# A Minibinder for Pyridoxal 5'-Phosphate Synthase Subunit PdxT

The target is pyridoxal 5'-phosphate synthase subunit PdxT from *Pyrobaculum arsenaticum*.

Target sequence: MKVGVLALQGDVEEHLEAFRRAAAELNISAEAVRVKRADQLDGLSALAIPGGESTTIGKLAQRLGILDRLRTVVESGVPTLATCAGAVLLAKEVRDSVVGPTGQPLLAVLNAAVVRNAYGRQRDSFEANVDVEGIGTVRAVFIRAPIFAKTWPPARAIAHVDHPRAGRAIVAVRQDHVLATAFHPELTTTAFHKAVLEMAAGRL

Starting minibinder: NEIERRAFLRLMKAFKRMIKRAEKEIKEAKERGDEEERRELEERLEDIKEYMKRRVKRYKEDNGIDF

Structure prediction before any mutation:
């Protein structure tokens, strides 16, 4: 099978390495490839949208003419992992806690509202153990992470954290074959990459 | 301890790559005159560096290593 990692900006290499490790751990024959052009989306068994700078990723996808094709791939049911800025790109609603509406380009396929800079003016990158429905407990790294302010069907929250300022925040969402996280699983675990490969193999 | 050590080293390697990538992107944003992108990238770079510093300190403390 072929797994595409959107290679416009951000944690591309980290996701490629995580998929290669996940495939080895599952004993699945999979090729992880970089995607920069629309024709490279043909024949993918799974897709990942890395974390990075969500406005930059969205603007590059729009300028390169790949945004509509990415939306189509996700809507067609291709198993998709979107992390941090990737989750922002997938959301139907995005605002920034400091500046409000952002106007940034979106795929707008995930039934969730995302708030950027949700942890306030004290930018607090942190680690936490997070219990994730259907996956288990993972060590999650949050770097300038958003939160999911709400979800609506078919999207549902699958993980939360308790934060002193943000309260109980949604940090992972599942919608059909889409897994979206506010944190960076590519830095600490293969669990999400394995889940995506298992969906692509028809096991989930 | 060996599992924890390998995970820590993998994480530090990832952060070093992220820092190098961000520094290149900041230079490119400056060359384009894109001040908003430059500012956002510099804030992200600062957050990564600060987190990495705290994580190294915590790892050393947890394993009885002096600075």
């Amino acid at each position: 099978m072929k797994v595409g990692v959107l290679a416009l900006q951000g944690d591309v290499e980290e996701h490629l390495e995580a998929f290669r490790r996940a495939a080895a751990e599952l004993n699945i024959s999979a090729e992880a490839v970089r995607v920069k052009r629309a024709d490279q989306l043909d024949g993918l068994s799974a897709l990942a949208i890395p974390g990075g700078e969500s406005t930059t990723i969205g603007k590059l996808a729009q300028r390169l003419g790949i945004l509509d094709r990415l939306r189509t791939v996700v809507e067609s049911g291709v198993p998709t992992l979107a992390t941090c800025a990737g989750a922002v790109l997938l959301a139907k609603e995005v605002r920034d806690s400091v500046v409000g509406p952002t106007g940034q380009p979106l795929l707008a396929v995930l039934n969730a509202a995302v708030v950027r800079n949700a942890y306030g003016r004290q930018r607090d990158s942190f680690e936490a153990n997070v219990d994730v429905e259907g996956i288990g407990t993972v060590r999650a790294v949050f770097i300038r992470a958003p939160i999911f302010a709400k979800t609506w069907p078919p999207a549902r929250a699958i993980a939360h954290v308790d934060h002193p300022r943000a309260g109980r925040a949604i940090v992972a969402v599942r919608q059909d074959h889409v897994l979206a996280t506010a944190f960076h699983p590519e830095l600490t675990t293969t669990a999400f990459h394995k889940a995506v490969l298992e969906m692509a193999a028809g096991r989930l | 301890n060996e599992i924890e050590r390998r995970a820590f080293l993998r994480l530090m390697k990832a952060f070093k790559r992220m820092i190098k990538r961000a520094e290149k992107e900041i230079k490119e944003a400056k060359e384009r005159g894109d001040e908003e992108e430059r500012r956002e990238l510099e804030e992200r770079l600062e957050d990564i560096k600060e987190y990495m510093k705290r994580r190294v300190k915590r790892y050393k403390e947890d394993n009885g290593i002096d600075f």

All structures and binding effects described here are computed rather than measured.

## Along the second helix

The first mutant carries E40W in binder helix 2, where E40 forms a salt bridge and a backbone hydrogen bond with target R144 but lies near the like-charged target E53. Predicted binding is probably worse than in the parent, meaning the best design so far, and E40 stays. Tryptophan keeps the backbone bond and rests against target G52, E53 and R144, which may not repay the lost salt bridge.

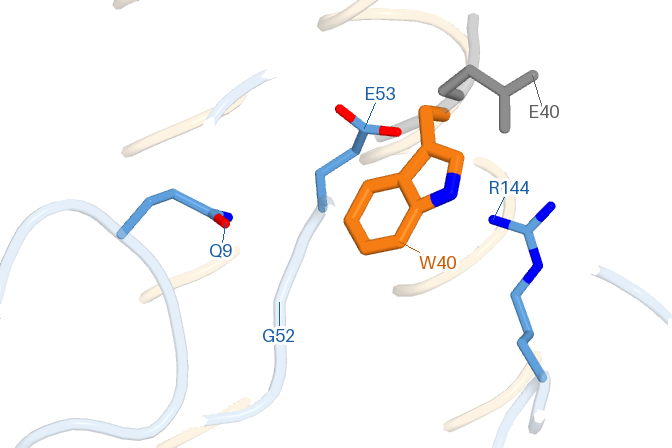
E40W beside target G52, E53 and R144, with the old side chain gray, the new one orange and target residues blue. Only one of the repeated predictions is pictured each time, with dashes for its possible hydrogen bonds; some don't hold up in repeat predictions, and the text doesn't count them.

D47A removes an aspartate that lies against target R123 and forms a salt bridge with target R144. The prediction places this mutant above the parent, and it is carried forward. A47 touches R144, its backbone hydrogen-bonds to target S125, and binder R54 gains a bond to the same serine. A smaller side chain may let the helix settle more favorably.

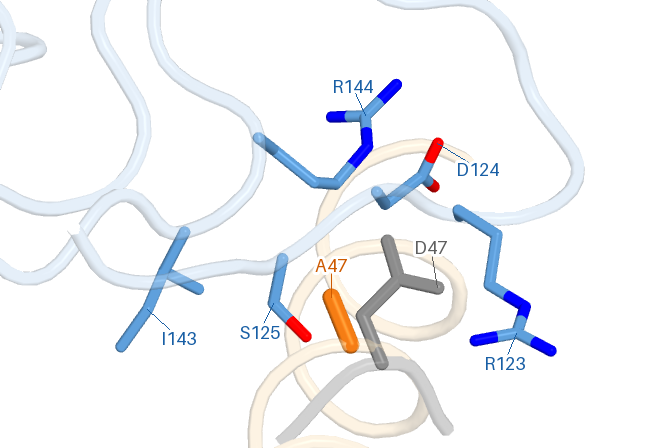
D47A with target R123, S125 and R144.

Y51F deletes the hydroxyl of a tyrosine that hydrogen-bonds to target E127 and contacts target V141. The mutation is expected to make little difference to binding and is set aside. Phenylalanine lies against target S125, F126, E127 and V141, suggesting that the hydrogen bond is dispensable.

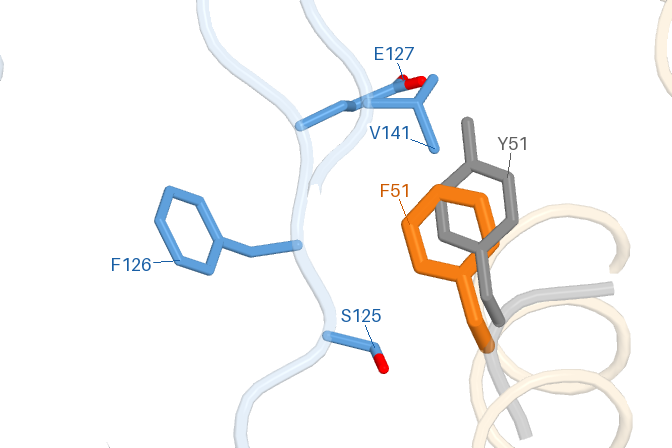
Y51F with target S125, F126, E127 and V141.

E36Y replaces a glutamate, early in helix 2, that only grazes target K59. For this mutant, predicted binding strength grows slightly, and it becomes the parent. Tyrosine reaches target T55, and the added contact plausibly accounts for the small gain.

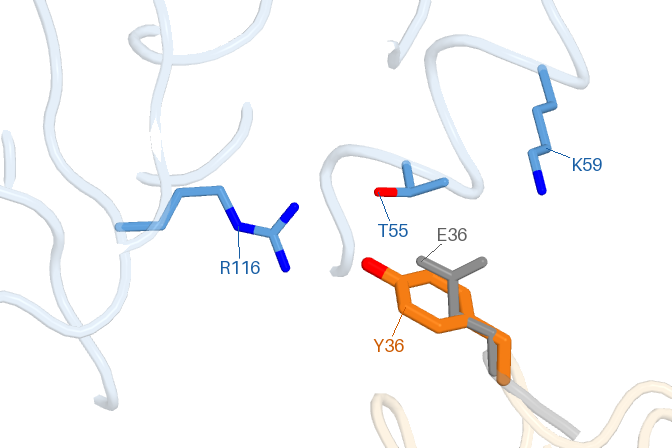
E36Y with target T55, K59 and R116.

## Charged side chains near target D11 and R144

R44T shortens an arginine that pairs with target D11 and hydrogen-bonds to the backbone of target G52. With R44T, modelled binding holds steady, and the parent is retained. Threonine bonds to target R144 while binder Y36 gains contact with target E53, so new interactions may offset the old.

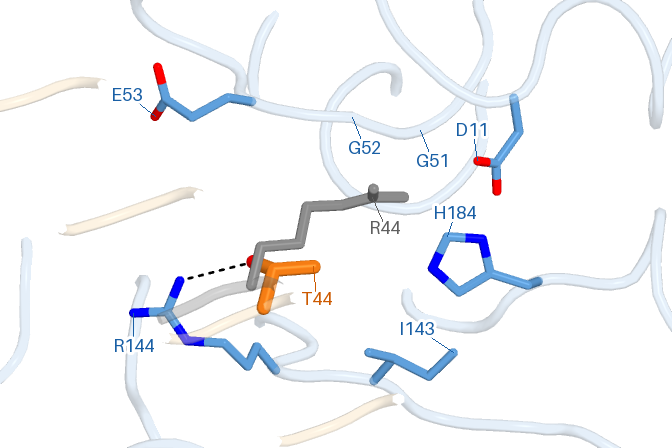
R44T with target D11, G52 and R144.

E43D trims one methylene from a glutamate that forms a salt bridge with target R144. In this model, the binder appears no better or worse at binding, so E43 stays. Aspartate makes the same bridge, suggesting that either length will serve.

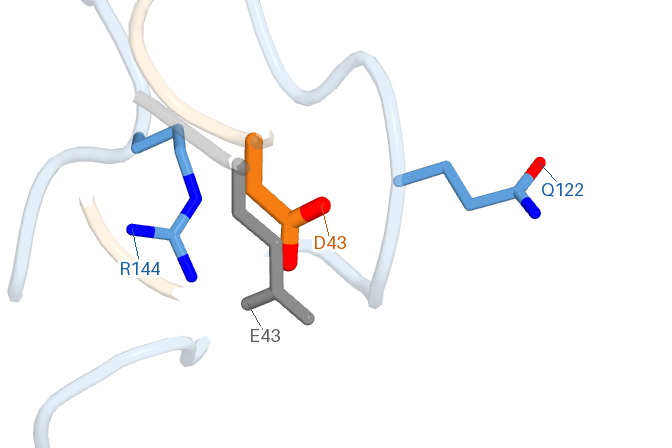
E43D with target Q122 and R144.

R21N alters helix 1, where binder R21 forms salt bridges with target D11 and E14 and a hydrogen bond to the backbone of target G10. The predicted consequence is weaker binding, and the mutation is discarded. Asparagine finds no lasting contact with the target. It presumably lacks both the reach and the positive charge that suit arginine to this acidic patch.

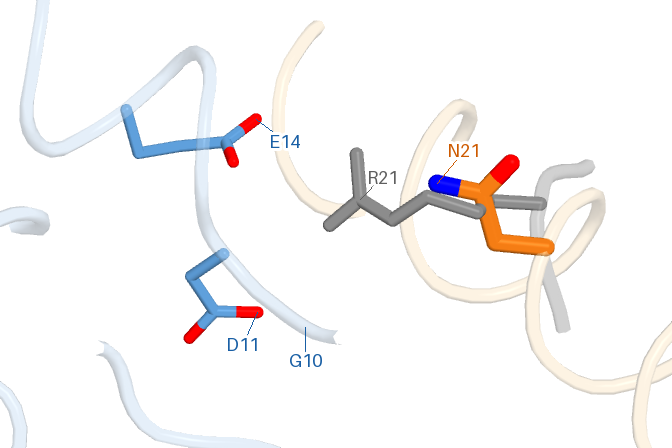
R21N with target G10, D11 and E14.

## Lightly contacting positions on both helices

E50D changes a helix 2 glutamate that has no consistent partner on the target. The calculation places the mutant level with the parent, which is kept. Aspartate gains a hydrogen bond to target S125, but such a bond may be worth little when it replaces bonds to water.

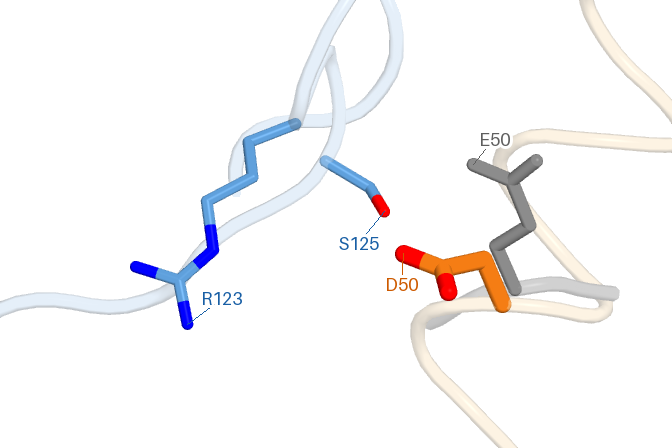
E50D with target R123 and S125.

A14G removes a helix 1 methyl group that just brushes target E14 and L187. The mutation is predicted to impair binding severely, and A14 stays. Glycine still skims E14, while contacts disappear elsewhere, including binder R10 with target R21 and binder Y51 with target V141. The local contacts do not explain so large an effect. Glycine favors helices much less than alanine does, so it may loosen helix 1 or shift how the binder sits.

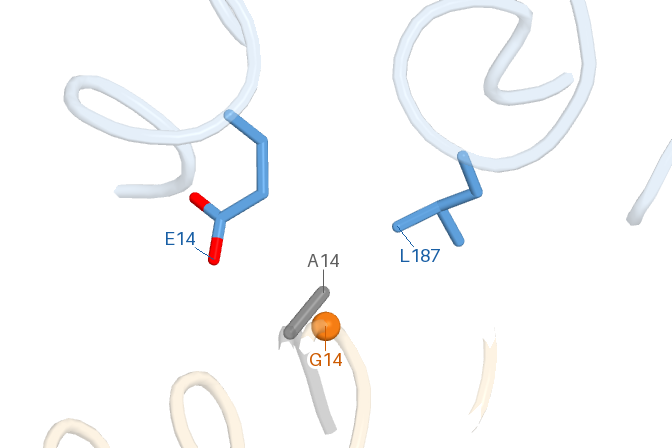
A14G with target E14 and L187.

E37N replaces a helix 2 glutamate in marginal contact with target T56. For this mutant, computed binding strength is about unchanged, and the parent stands. Asparagine hydrogen-bonds to T56, but binder Y36 no longer rests against target T55, one of several losses that may cancel the gain.

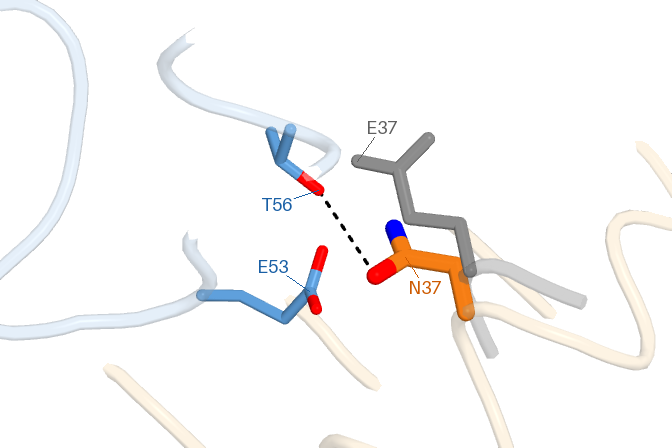
E37N with target E53 and T56.

## Against the target strands

R54S shortens a helix 2 arginine that hydrogen-bonds to target S125, including its backbone. With R54S, predicted binding holds steady, and the mutation is not adopted. Serine makes no persistent target contact, which suggests that the arginine's bonds contribute little overall.

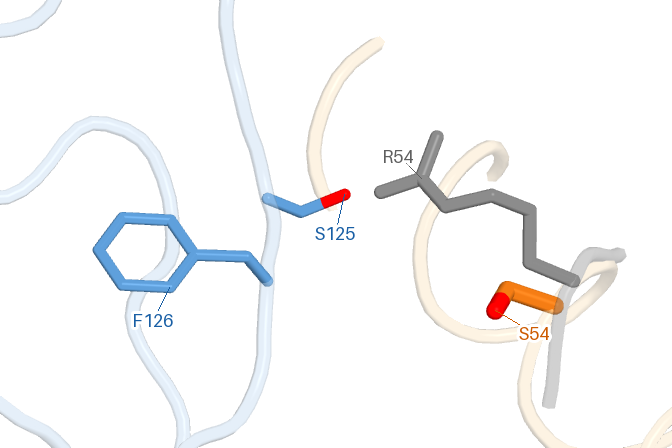
R54S with target S125 and F126.

Y51L replaces the tyrosine that lies against target F126, E127 and V141 and hydrogen-bonds to E127. In this model, the mutation leaves the binder better at binding, and the mutant becomes the parent. Leucine contacts target S125, F126 and I143, while binder F15 reaches V141 and binder R55 pairs with E127. Since phenylalanine brought no gain in an earlier parent, losing the hydroxyl is unlikely to be the whole reason. The smaller, branched side chain probably fits these strands better than a ring.

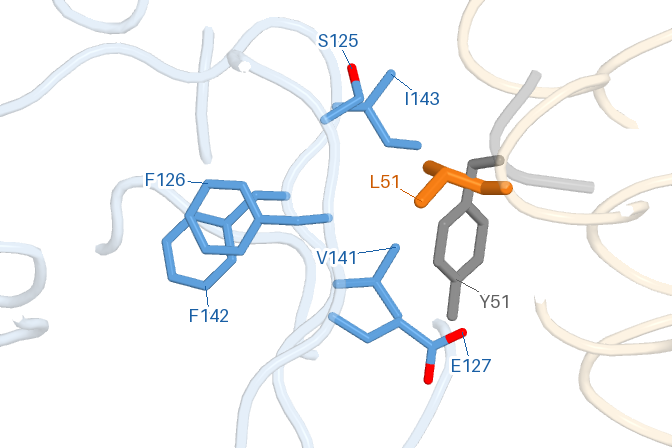
Y51L with target S125, F126, E127, V141 and I143.

## Around target Q9, I143 and R144

E25Y puts a ring in place of a helix 1 glutamate that hydrogen-bonds to target Q9. The predicted result is that binding holds, and E25 stays. Tyrosine leans on Q9, apparently trading a polar bond for surface contact of similar value.

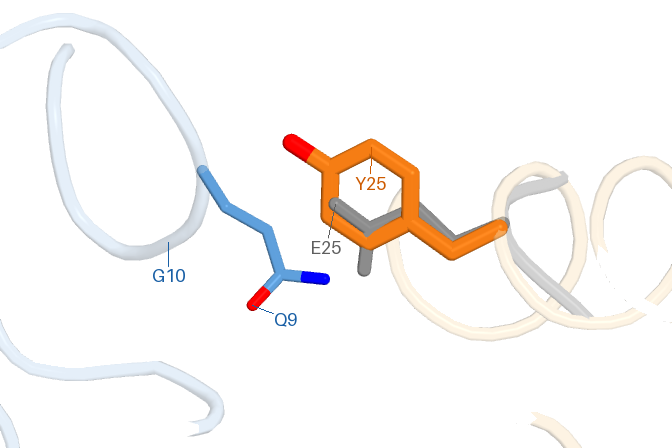
E25Y with target Q9 and G10.

I48T changes a helix 2 isoleucine that sits against target I143. The prediction puts the mutant on a par with the parent, which is retained. Threonine scarcely reaches I143, but binder R44 regains contact with target G52, which may compensate.

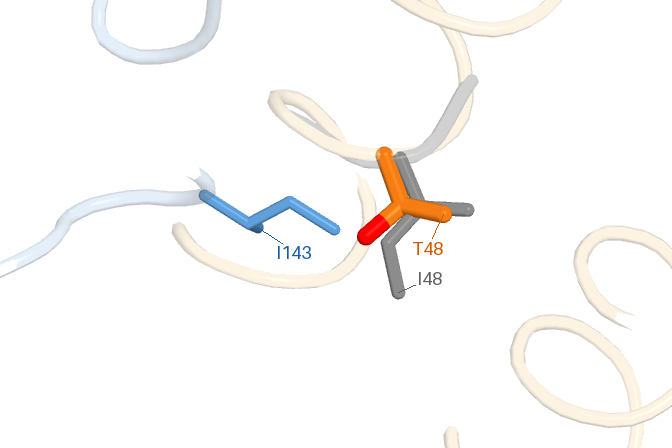
I48T with target I143.

E25Q removes the charge from the glutamate bonded to target Q9. It is expected to leave binding much the same and is not carried forward. Glutamine makes only glancing contact with target Q9 and G10. Together with E25Y, this suggests that the hydrogen bond matters little.

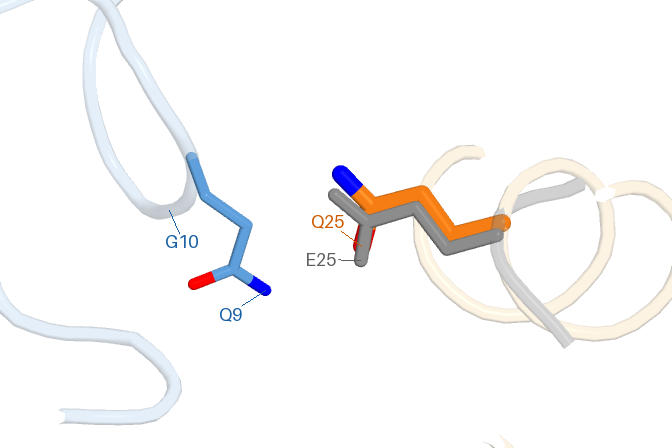
E25Q with target Q9 and G10.

E43L substitutes a hydrophobic side chain for a glutamate that now forms salt bridges with target R121 and R144. For this mutant, modelled binding strength persists, and E43 stays. Leucine loses the bridges but still lies along R144, and binder A47 recovers its backbone bond to target S125. Negative charge therefore seems optional here.

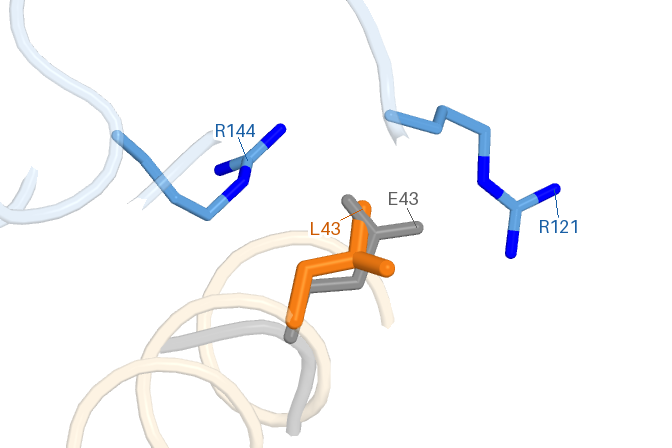
E43L with target R121 and R144.

R44Y replaces the helix 2 arginine paired with target D11. With R44Y, computed binding stays about level, and the parent is kept. Tyrosine contacts target I143, and binder E40 gains a salt bridge with target R123. As with threonine, other contacts may make up for the lost pairing.

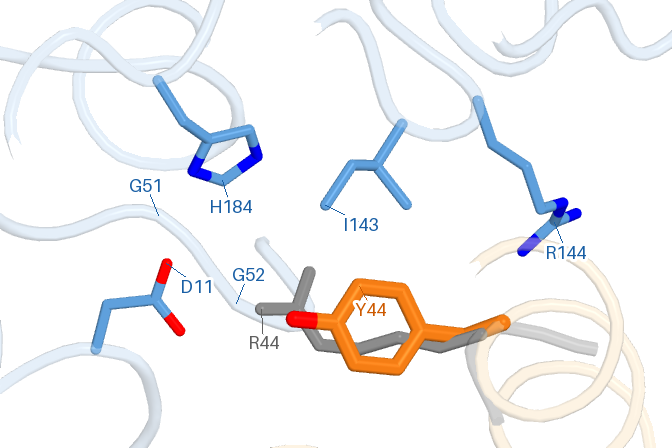
R44Y with target D11, G52, I143 and R144.

## The interface as a whole

The best design combines D47A, E36Y and Y51L. It is predicted to bind far better than the starting design, and its interface is modelled with confidence.

Final sequence: NEIERRAFLRLMKAFKRMIKRAEKEIKEAKERGDEYERRELEERLEAIKELMKRRVKRYKEDNGIDF

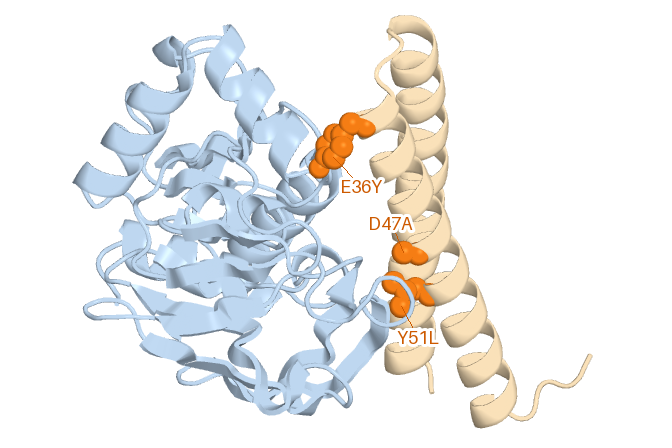
The final complex, with the target pale blue, the binder pale orange and the side chains changed by E36Y, D47A and Y51L as orange spheres.

On binder helix 1, the predictions favor a long, positive side chain at position 21, where arginine meets target G10, D11 and E14, and alanine over glycine at position 14. Binder L11 and M18 cover target L187, F15 meets target V141, and R17 pairs with target E14 and E17, although no mutant tests these positions.

On binder helix 2, they favor a small residue at position 47 beside target R144, leucine over an aromatic ring at position 51 against target F126 and I143, and, more mildly, tyrosine at position 36 near target T55. Binder positions 25, 37, 43, 44, 48, 50 and 54 tolerate the individual substitutions tried, so an added hydrogen bond or a lost salt bridge is by itself a poor guide. The changes the predictions advise against are glycine at position 14, a short neutral residue such as asparagine at position 21 and, less certainly, tryptophan in place of E40.